User: The target is an ABM domain-containing protein from Nocardia, and the binder is an antibody Fv with a heavy chain (H:) and a light chain (L:), each numbered sequentially from its own first residue.
Target sequence: MSTLTLNVRFAAKPGREAELREVLQEMIEPTLAEHGCLGYELYLHPTDPSRVVLLEEWVDADALAAHFETPHLKQCAAALDDILVEPFQLRRFTEI
Starting binder: VH: QVQLQESGPGLVKPSQTLSLTCTVSGYSDPSLFAVNWIRQHPGKGLEWIGYIISERNTNYNPSLKSRVTISRDTSKNQFSLKLSSVTAADTAVYYCARLLVIEEYWGQGTLVTVSS VL: DVVMTQSPLSLPVTLGQPASISCRSSQSLQMSRGYNFLEWFQQRPGQSPRLLIYGASILKSGVPDRFSGSGSGTDFTLKISRVEAEDVGVYYCYQDLQLPYTFGQGTKLEIK

Folding the sequences together gives this model.
């Protein structure tokens, strides 16, 4: 299988937690409409509002790379530059 | 730290193919790295040539589309620009660049002169 | 193609004085939630361009706060509140909403 499953971790600056969640929520609908997006789910940490995770599934690496050139991703990335305490952390997983 | 560096011949004869390489270092996940090629004519402004996301996902400026090919070799973290049938109008400084605002990087630029 | 038109193309300025550069796009660069796909780049003599401002008005980390951007839709402005010697160079507006991506002609800022 050549599908990609991603866990992307975000950490908001203090006071920017709700803004982080809103920015990422706005990504869901347009990302699910992209060719090759198989899943795009946002998860909140139960006790730490600064921590947010996206679980993403993409048909292949080309689909994921194209995602980074969409207007909705570019808008999100611009917002995140000021919101995040550190760059997001992307981990790729393979099925066993 | 991420660095981009252009390389290739500085002099190309008219009607030949201009060929440049962009080498990326310090970036560990090439599947996330899309590259733009941009040129700057002497005494003039910047012109976007095109980008490559993957071997099958490229976009070119329509003004150059018939003559330009951008490709990548992820095993070497390298991207190439080929521009065919060059004329003196193609004399410029050529840049490779990552232009996502959270990940903005430019190469140093390389001057290519098209002259007999 | 989205045509980006800068004014002025040459801008001589006295040290310590303000500077203002206009950029107009032939089509709106604004999308959902009001974000504008308009960036300002600075190119110092002999150097590669660098990003100053994105989203029309958001200052890139590490850029001095004497730089500011404003505008929306089709009309945008870059301002320098107090020009310093290191500000000499060419300034470009740039859009990456619609392919092909396009730059303005550039504004050359010089100290007079």
């Amino acid at each position: 299988m050549s599908t990609l499953t991603l866990n992307v971790r975000f950490a908001a600056k203090p006071g920017r937690e709700a803004e982080l969640r809103e920015v990422l929520q706005e990504m869901i609908e347009p990302t699910l409409a992209e060719h090759g997006c198989l899943g795009y789910e946002l998860y909140l940490h139960p006790t730490d509002p600064s921590r947010v995770v996206l679980l993403e599934e993409w048909v292949d690496a080309d689909a994921l790379a194209a995602h980074f050139e969409t207007p909705h991703l570019k808008q999100c990335a611009a917002a995140l530059d000021d919101i995040l305490v550190e760059p997001f952390q992307l981990r790729r997983f393979t099925e066993i | 730290q991420v660095q981009l560096q252009e390389s290739g011949p500085g002099l190309v004869k008219p009607s030949q193919t201009l060929s440049l390489t962009c080498t990326v270092s310090g970036y560990s996940d090439p599947s996330l790295f899309a590259v733009n090629w941009i040129r700057q004519h002497p005494g003039k402004g910047l012109e976007w040539i095109g980008y490559i996301i993957s071997e099958r996902n490229t976009n070119y400026n329509p003004s150059l589309k018939s003559r330009v090919t951008i490709s990548r070799d992820t095993s070497k973290n390298q991207f190439s620009l080929k521009l065919s049938s060059v004329t003196a109008a193609d004399t410029a400084v050529y840049y490779c660049a990552r232009l996502l605002v959270i990940e903005e990087y430019w190469g140093q630029g390389t001057l290519v002169t098209v002259s007999s | 193609d989205v045509v980006m038109t800068q004014s002025p193309l040459s801008l001589p300025v006295t040290l310590g004085q303000p500077a203002s550069i206009s950029c107009r796009s032939s089509q709106s660069l604004q999308m959902s939630r009001g974000y504008n796909f308009l960036e300002w780049f600075q190119q110092r003599p002999g150097q590669s361009p660098r990003l100053l401002i994105y989203g029309a008005s958001i200052l890139k980390s590490g850029v001095p706060d004497r730089f500011s951007g404003s505008g929306s839709g089709t009309d945008f402005t870059l301002k320098i509140s107090r020009v310093e010697a290191e500000d000499v160079g060419v300034y470009y507006c740039y859009q990456d909403l619609q392919l092909p991506y396009t730059f303005g002609q550039g504004t050359k800022l010089e100290i007079k």
None of this is measured in a lab: the structures are computed, and each effect is called from a structure prediction model's own score of the interface. In trial 1, how would you characterise the impact of L:Y35N on the bound state?

Reply: The bound state is predicted to be destabilised, so the starting design remains the best design so far. L:Y35 sits in CDR-L1, where its ring packs against the target's Q75 and A78. The model doesn't place N35 confidently, so its contacts can't be read. Asparagine is smaller and more polar than tyrosine, and a likely reason for the loss is that it covers less of A78.

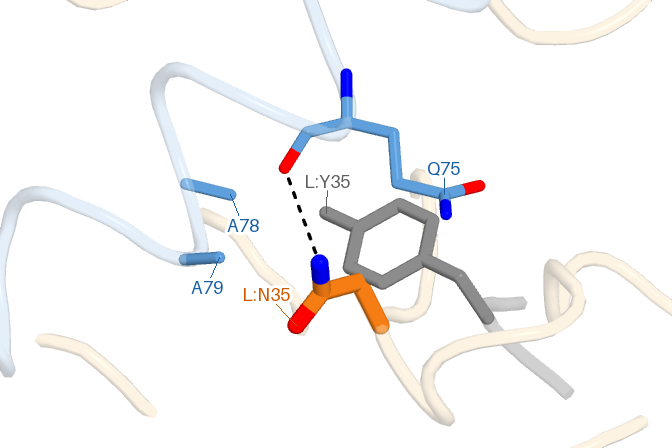
L:Y35N, with the old side chain in gray, the new one in orange and the target's Q75, A78 and A79 in blue. Throughout, dashed lines are the polar contacts of just the one model drawn; the description keeps to bonds found in a majority of the models.

User: Trial 2 combines H:Y51H, H:I53F and L:L97M. Where does this variant stand relative to the best design so far in terms of binding the target?

Reply: It is predicted to be behind the reference, and none of the three is kept. H:Y51 and H:I53 are in CDR-H2: Y51 packs on the target's E69, and I53 on A65, A66 and E69. L:L97, in CDR-L3, packs on P71. None of the new side chains is placed reliably. Phenylalanine is bulkier than isoleucine and may fit poorly beside the small alanines, but the three substitutions can't be separated.

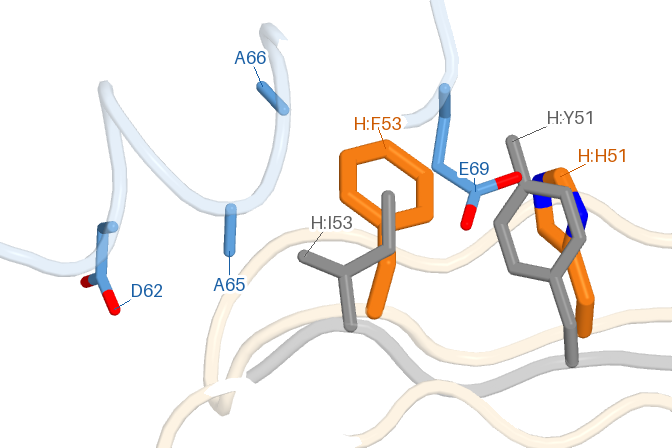
H:Y51H and H:I53F, shown with the target's D62, A65, A66 and E69.

User: In trial 3, would L:S32K likely compromise the hold of the binder on the target?

Reply: Unlikely; the predicted hold stays about the same. With no gain, the substitution isn't carried forward. L:S32 is in CDR-L1 and has no steady contact with the target at this stage, so little is given up by replacing it. The model is unsure where K32 goes, so there is no sign that its positive charge finds a partner.

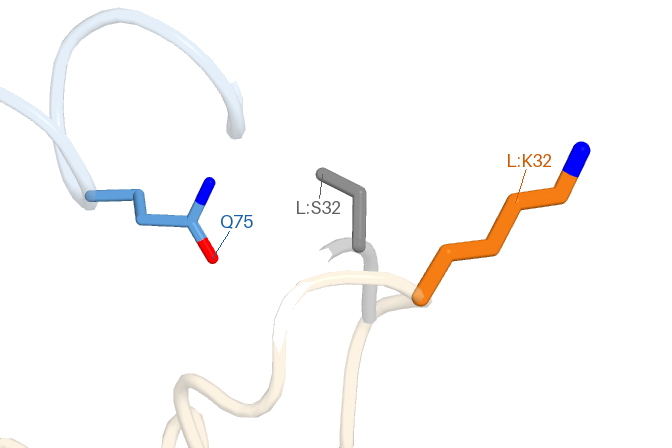
L:S32K, shown with the target's Q75.

User: Trial 4 brings together L:S32N, L:Y54L and L:D96L. How would you characterise the impact on the bound state?

Reply: The bound state is predicted to be destabilised, and the best design so far is unchanged. L:S32 has no steady contact to lose, but the other two do real work. L:Y54, a framework residue, packs on the target's A78 and D81 and hydrogen-bonds to D81. L:D96, in CDR-L3, forms a salt bridge with K74, and its backbone hydrogen-bonds there too. The new contacts can't be read with confidence. Leucine can neither hydrogen-bond through its side chain nor pair with a charge, which probably hurts at one or both of these positions.

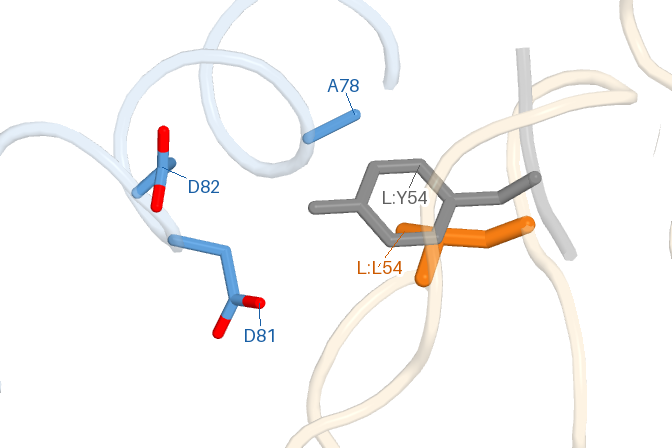
L:Y54L, shown with the target's A78, D81 and D82.

User: Trial 5 pairs H:S54N with L:Y54R. Where does the variant stand relative to the best design so far?

Reply: Behind the reference, by prediction, so neither substitution is kept. H:S54, in CDR-H2, packs on the target's D62 and hydrogen-bonds to it, while L:Y54 holds A78 and D81 as before. Arginine at L:54 might be expected to suit the acidic D81, yet the model finds no dependable position for it or for H:N54. The contacts therefore don't explain the loss, and it can't be assigned to one chain.

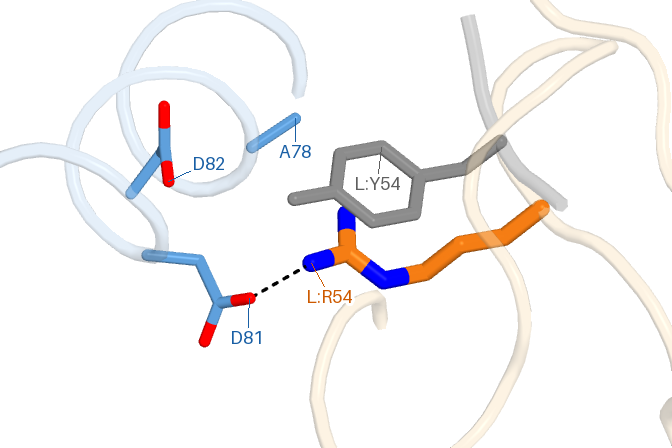
L:Y54R, shown with the target's A78, D81 and D82.

User: Trial 6 returns to CDR-L1 with L:Y35W. Would it likely compromise the hold of the binder on the target?

Reply: Yes, it is predicted to compromise the hold, and Y35 stays. The residue being replaced packs on the target's Q75 and A78. Tryptophan is also aromatic, but it is larger, and the model doesn't settle on a placement for it. Since the smaller N35 loses as well, the likely reading is that this spot is sensitive to size, with tyrosine the best of the three.

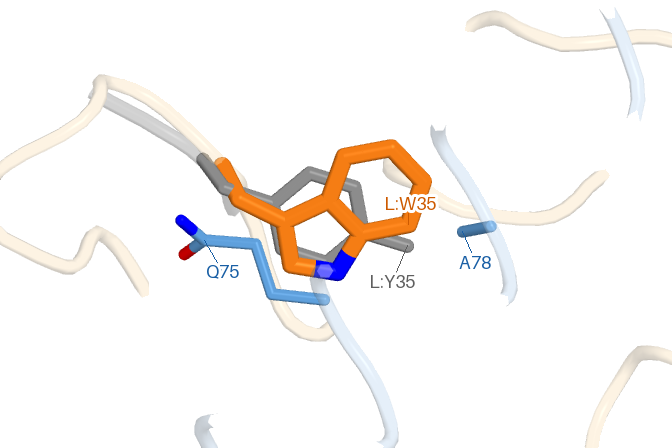
L:Y35W, shown with the target's Q75 and A78.

User: Trial 7 has four substitutions: H:L32W, H:S54H, H:V101T and L:R33N. How would you characterise their impact on the bound state?

Reply: The bound state is predicted to be destabilised, and all four are dropped. In the best design so far, H:L32 (CDR-H1) packs on the target's L64 and L90, H:S54 hydrogen-bonds to D62, H:V101 (CDR-H3) packs on A78, and L:R33 (CDR-L1) makes a salt bridge with E26. None of the replacements is positioned with confidence. Asparagine carries no charge to pair with E26, which may be part of the cost, but four changes at once hide the individual shares.

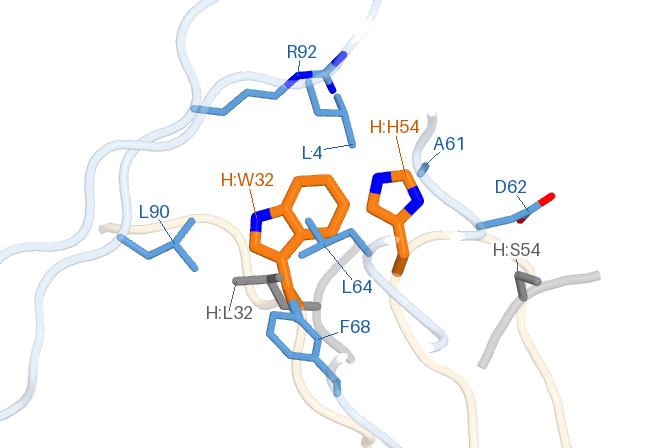
H:L32W and H:S54H, shown with the target's L4, A61, D62, L64, F68, L90 and R92.

User: Trial 8 joins H:V101L and L:M31F. Where does this variant stand relative to the best design so far in terms of binding the target?

Reply: It is predicted to be ahead of the reference, and both substitutions are carried forward. H:V101 touches only the target's A78, whereas L101 packs on K74, A77 and A78. In CDR-L1, L:M31 packs on P71, whereas F31 reaches P71, H72 and Q75. The backbones of L:R33 and L:Y35 also gain hydrogen bonds to Q75, while L:K60 loses its salt bridge with D81. Larger nonpolar side chains probably cover more of this surface, though the pair isn't tested separately.

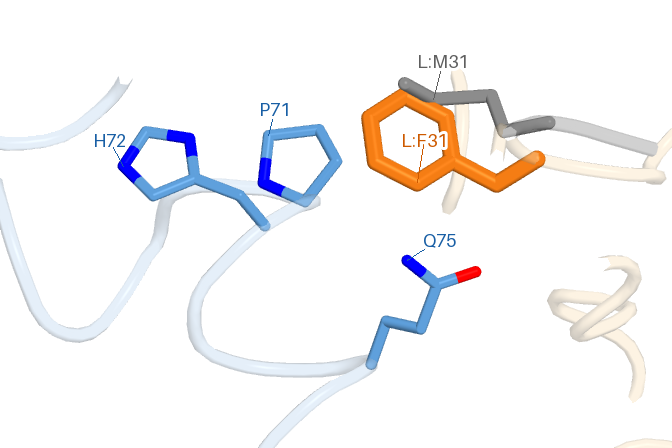
L:M31F, shown with the target's P71, H72 and Q75.

User: Trial 9 starts from that design and adds H:S54P, H:L100F, H:L101F and L:F31H. Would they likely compromise the hold of the binder on the target?

Reply: Yes, a weaker hold is predicted, and L101 and F31 remain in place. H:P54 loses the hydrogen bond to the target's D62, and H:R56 nearby loses its salt bridge with the same residue. H:F100 trades F68 for L73 and A77 while keeping K74. H:F101 gives up K74, and L:H31 gives up H72. L:D96 regains its salt bridge with K74, but that doesn't rescue the variant. Weaker contact with the acidic D62 is a plausible cause, not an isolated one.

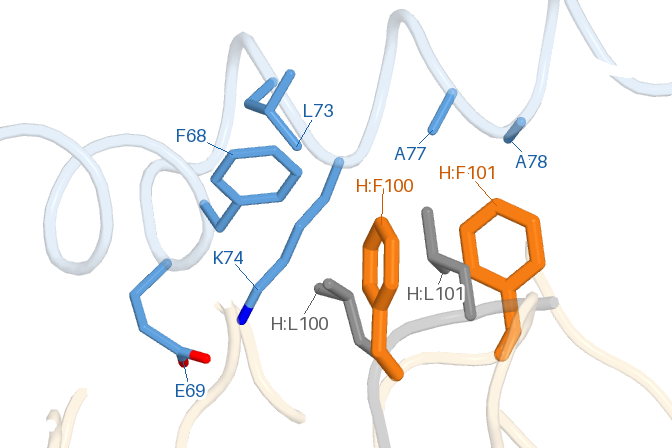
H:L100F and H:L101F, shown with the target's F68, E69, L73, K74, A77 and A78.

User: Trial 10 is a single substitution in CDR-L2, L:I58K. How would you characterise its impact on the bound state?

Reply: The bound state is predicted to be stabilised, and K58 joins the best design so far. L:I58 has no steady contact with the target. K58 packs on A78 and forms a salt bridge with D82. H:S54 loses its hydrogen bond to D62, but the variant still comes out ahead. Nothing else is changed, so the gain belongs to this substitution, probably because a positive charge now meets an acidic residue.

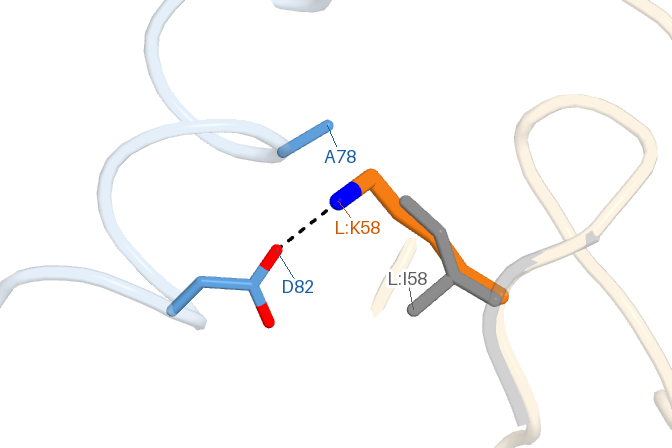
L:I58K, shown with the target's A78 and D82.

User: In trial 11, where does the H:I53L variant stand relative to the best design so far?

Reply: Level with the reference, by prediction, so I53 is retained. In CDR-H2, I53 packs on the target's A65, A66 and E69, while L53 keeps A66 and E69 but loses A65. The two side chains are nonpolar and alike in size, which probably explains why the exchange matters so little.

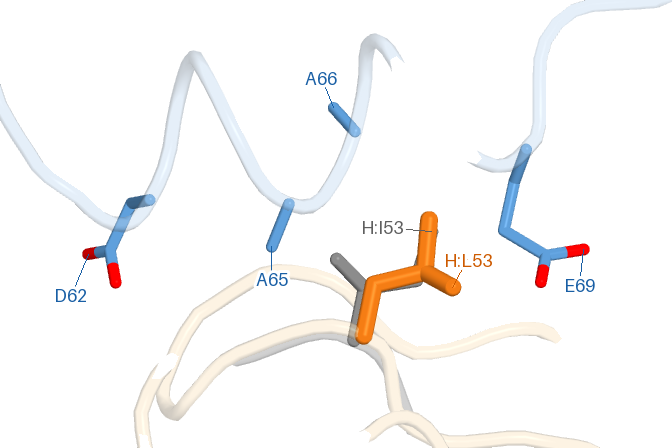
H:I53L, shown with the target's D62, A65, A66 and E69.

User: Trial 12 puts H:L99S and H:L100Y in CDR-H3 together with L:Y101R in CDR-L3. Would they likely compromise the hold of the binder on the target?

Reply: Unlikely; the hold is predicted to tighten by a large margin, and all three are carried forward. H:L99 has no steady contact, and S99 only grazes the target's E69. H:L100 packs on K74, whereas Y100 packs on F68. The neighbouring H:L101, itself unchanged, now packs on F68, L73 and F88 as well, though it loses K74. L:R101 lies near K74, a like charge that looks unhelpful by itself. The fuller contact around F68 is the likeliest source of the gain, but no single substitution can claim it.

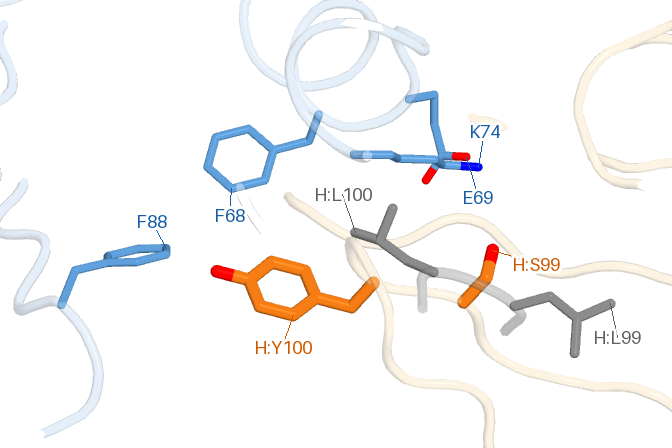
H:L99S and H:L100Y, shown with the target's F68, E69, K74 and F88.

User: Trial 13 changes H:F33L, H:I53S, L:S32Y and L:R33M. How would you characterise the impact on the bound state?

Reply: The bound state is predicted to be strongly destabilised, and none of the four is kept. L:M33 still packs on the target's E26 and Q75, but the salt bridge with E26 is gone. L:S32 now hydrogen-bonds to Q75, and Y32 swaps that for packing on H72. H:S53 loses A65, and L:D96 loses its salt bridge with K74. H:F33 has no steady contact before or after. Lost charge pairing probably contributes, in shares that can't be told apart.

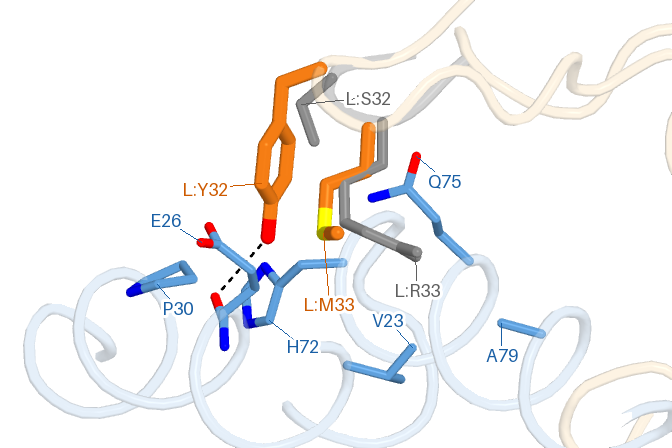
L:S32Y and L:R33M, shown with the target's V23, E26, P30, H72, Q75 and A79.

User: Trial 14 tries H:Y100I, H:I102D and L:R33Q. Where does the variant stand relative to the best design so far?

Reply: Far behind the reference, by prediction, so all three are discarded. H:I100 still packs on the target's F68, as Y100 does. H:I102 packs on A77, A78 and D81, and D102 instead brings a negative charge close to the negative D81. L:Q33 keeps its packing on E26 and Q75 but has no charge for a salt bridge with E26. Repulsion at D81 and the missing salt bridge are both reasonable suspects.

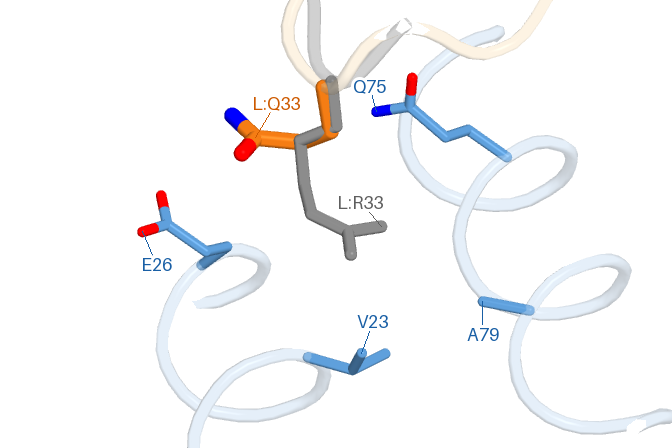
L:R33Q, shown with the target's V23, E26, Q75 and A79.

User: Trial 15 combines H:I102T, H:E104R, L:Q30L and L:K60A. Would they likely compromise the hold of the binder on the target?

Reply: Unlikely; the hold is predicted to tighten, and all four enter the best design so far. H:T102 still packs on the target's A77 and A78 and now hydrogen-bonds to D81. H:R104 ends up near K74, a like charge with no evident benefit. L:Q30 and L:K60 have no steady contact with the target, nor do L30 and A60. Elsewhere, L:R101 gains a salt bridge with E69. The polar contact at D81 and this new salt bridge may both help, but the substitutions aren't separated.

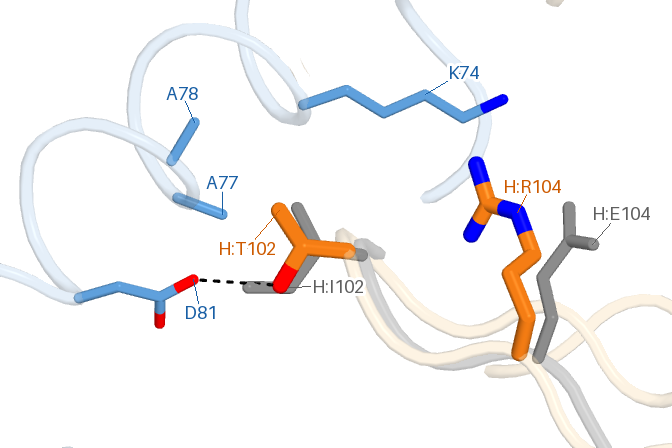
H:I102T and H:E104R, shown with the target's K74, A77, A78 and D81.

User: Trial 16 groups H:N57M, L:F37Q and L:R101M. How would you characterise their impact on the bound state?

Reply: The bound state is predicted to be destabilised, and the best design so far stands. L:F37, in CDR-L1, packs on the target's P71 and K74, while Q37 keeps only K74. L:M101 has no steady contact, so the salt bridge with E69 disappears. H:M57 gains packing on D62, and L:L97 picks up P71, without making up the difference. Losing a charge pair and an aromatic contact together is a likely explanation.

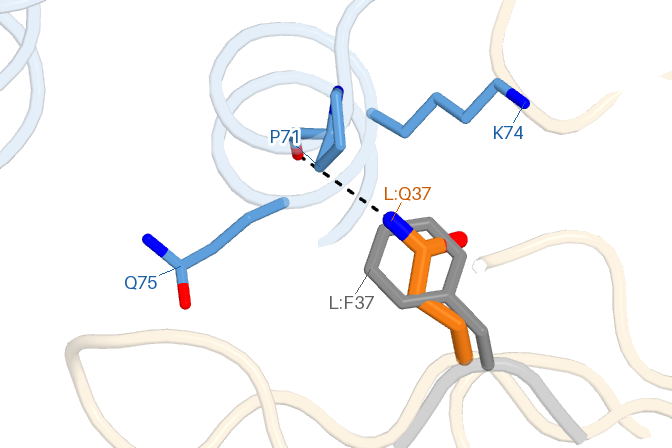
L:F37Q, shown with the target's P71, K74 and Q75.

User: Trial 17 has H:D29S, H:I53L, L:R33T and L:R101A. Where does this variant stand relative to the best design so far?

Reply: Behind the reference, by prediction, and nothing is carried forward. Three salt bridges vanish: H:D29 with the target's R92, L:R33 with E26, and L:R101 with E69. L:T33 does hydrogen-bond to Q75, but it no longer touches E26. H:L53 keeps the same contacts as I53, as its near-neutral single test would suggest. The lost charge pairs probably account for much of the drop, though not in known proportions.

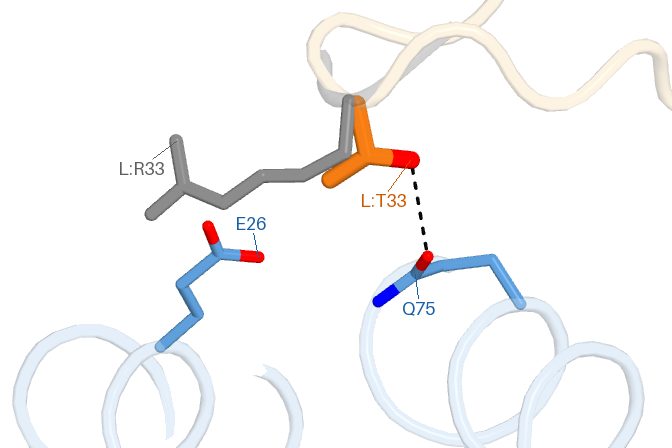
L:R33T, shown with the target's E26 and Q75.

User: Trial 18 pairs H:T102R with L:F31Q. Would they likely compromise the hold of the binder on the target?

Reply: Yes, likely compromising it badly, according to the prediction, so T102 and F31 stay. H:R102 does form a salt bridge with the target's D81, but it gives up packing on A77 and A78. L:Q31 loses P71 and H72 and only grazes Q75, and the backbone hydrogen bonds from L:R33 and L:Y35 to Q75 go too. The loss of nonpolar contact probably outweighs the new salt bridge, but the pair leaves each share unknown.

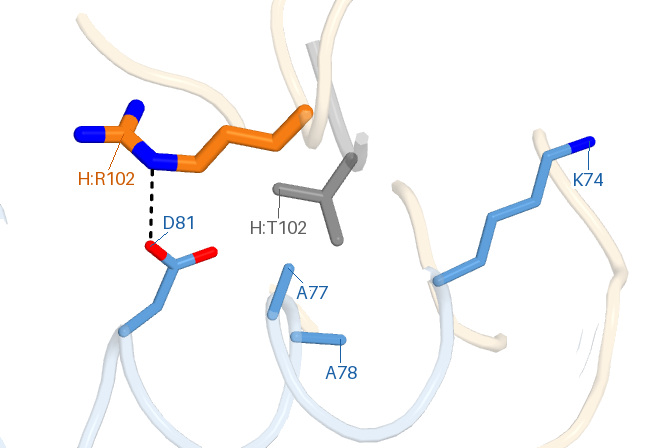
H:T102R, shown with the target's K74, A77, A78 and D81.

User: Which design is the overall best, and what does it contain?

Reply: It is the design from trial 15, predicted to be far better than the start. It carries H:L99S, H:L100Y, H:V101L, H:I102T, H:E104R, L:Q30L, L:M31F, L:I58K, L:K60A and L:Y101R.
Final binder: VH: QVQLQESGPGLVKPSQTLSLTCTVSGYSDPSLFAVNWIRQHPGKGLEWIGYIISERNTNYNPSLKSRVTISRDTSKNQFSLKLSSVTAADTAVYYCARSYLTERYWGQGTLVTVSS VL: DVVMTQSPLSLPVTLGQPASISCRSSQSLLFSRGYNFLEWFQQRPGQSPRLLIYGASKLASGVPDRFSGSGSGTDFTLKISRVEAEDVGVYYCYQDLQLPRTFGQGTKLEIK

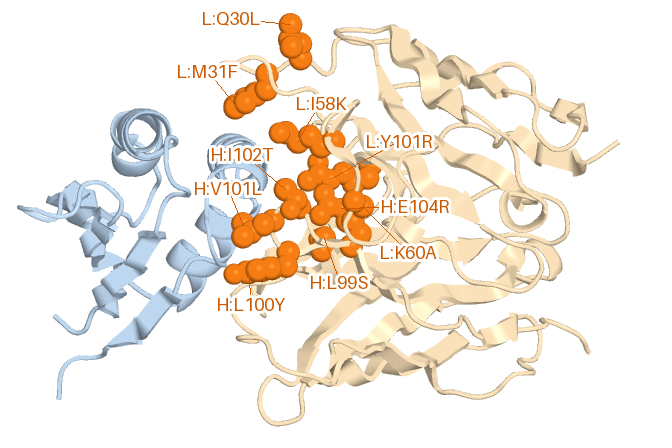
The whole final complex, with the target in pale blue, the binder in pale orange and the side chains that differ from the start as orange spheres.

User: What does this target want from a binder?

Reply: The predictions favor nonpolar side chains over the middle of the site, ringed by charges that match the target's. In CDR-H3, H:Y100 and H:L101 cover F68, L73, A77 and F88, and H:T102 adds a polar contact at D81 while still packing on the alanines. Aspartate and arginine at H:102 both appear in variants that fall far behind, so D81 alone doesn't decide what fits there. H:I53 wants a nonpolar side chain of moderate size, and leucine serves about equally well.

On the light chain, F31 and F37 pack around P71, and their polar replacements appear only in losing groups. Y35 is the clearer case: asparagine and tryptophan each lose when tested alone. Y54 is best left as tyrosine, since leucine and arginine both sit in losing groups.

For charge, L:K58 facing D82 has the firmest support, as it wins alone. L:R33 facing E26 is worth keeping, because all four of its replacements lose, though always in company. The same caution applies to L:R101 with E69, L:D96 with K74, H:D29 with R92 and H:R56 with D62. What to avoid is an acidic side chain beside D81, the loss of these charge pairs, and a new salt bridge bought with nonpolar contact. L:R101 and H:R104 also lie near the like-charged K74, so their presence in the best design doesn't show that positive charge is welcome there.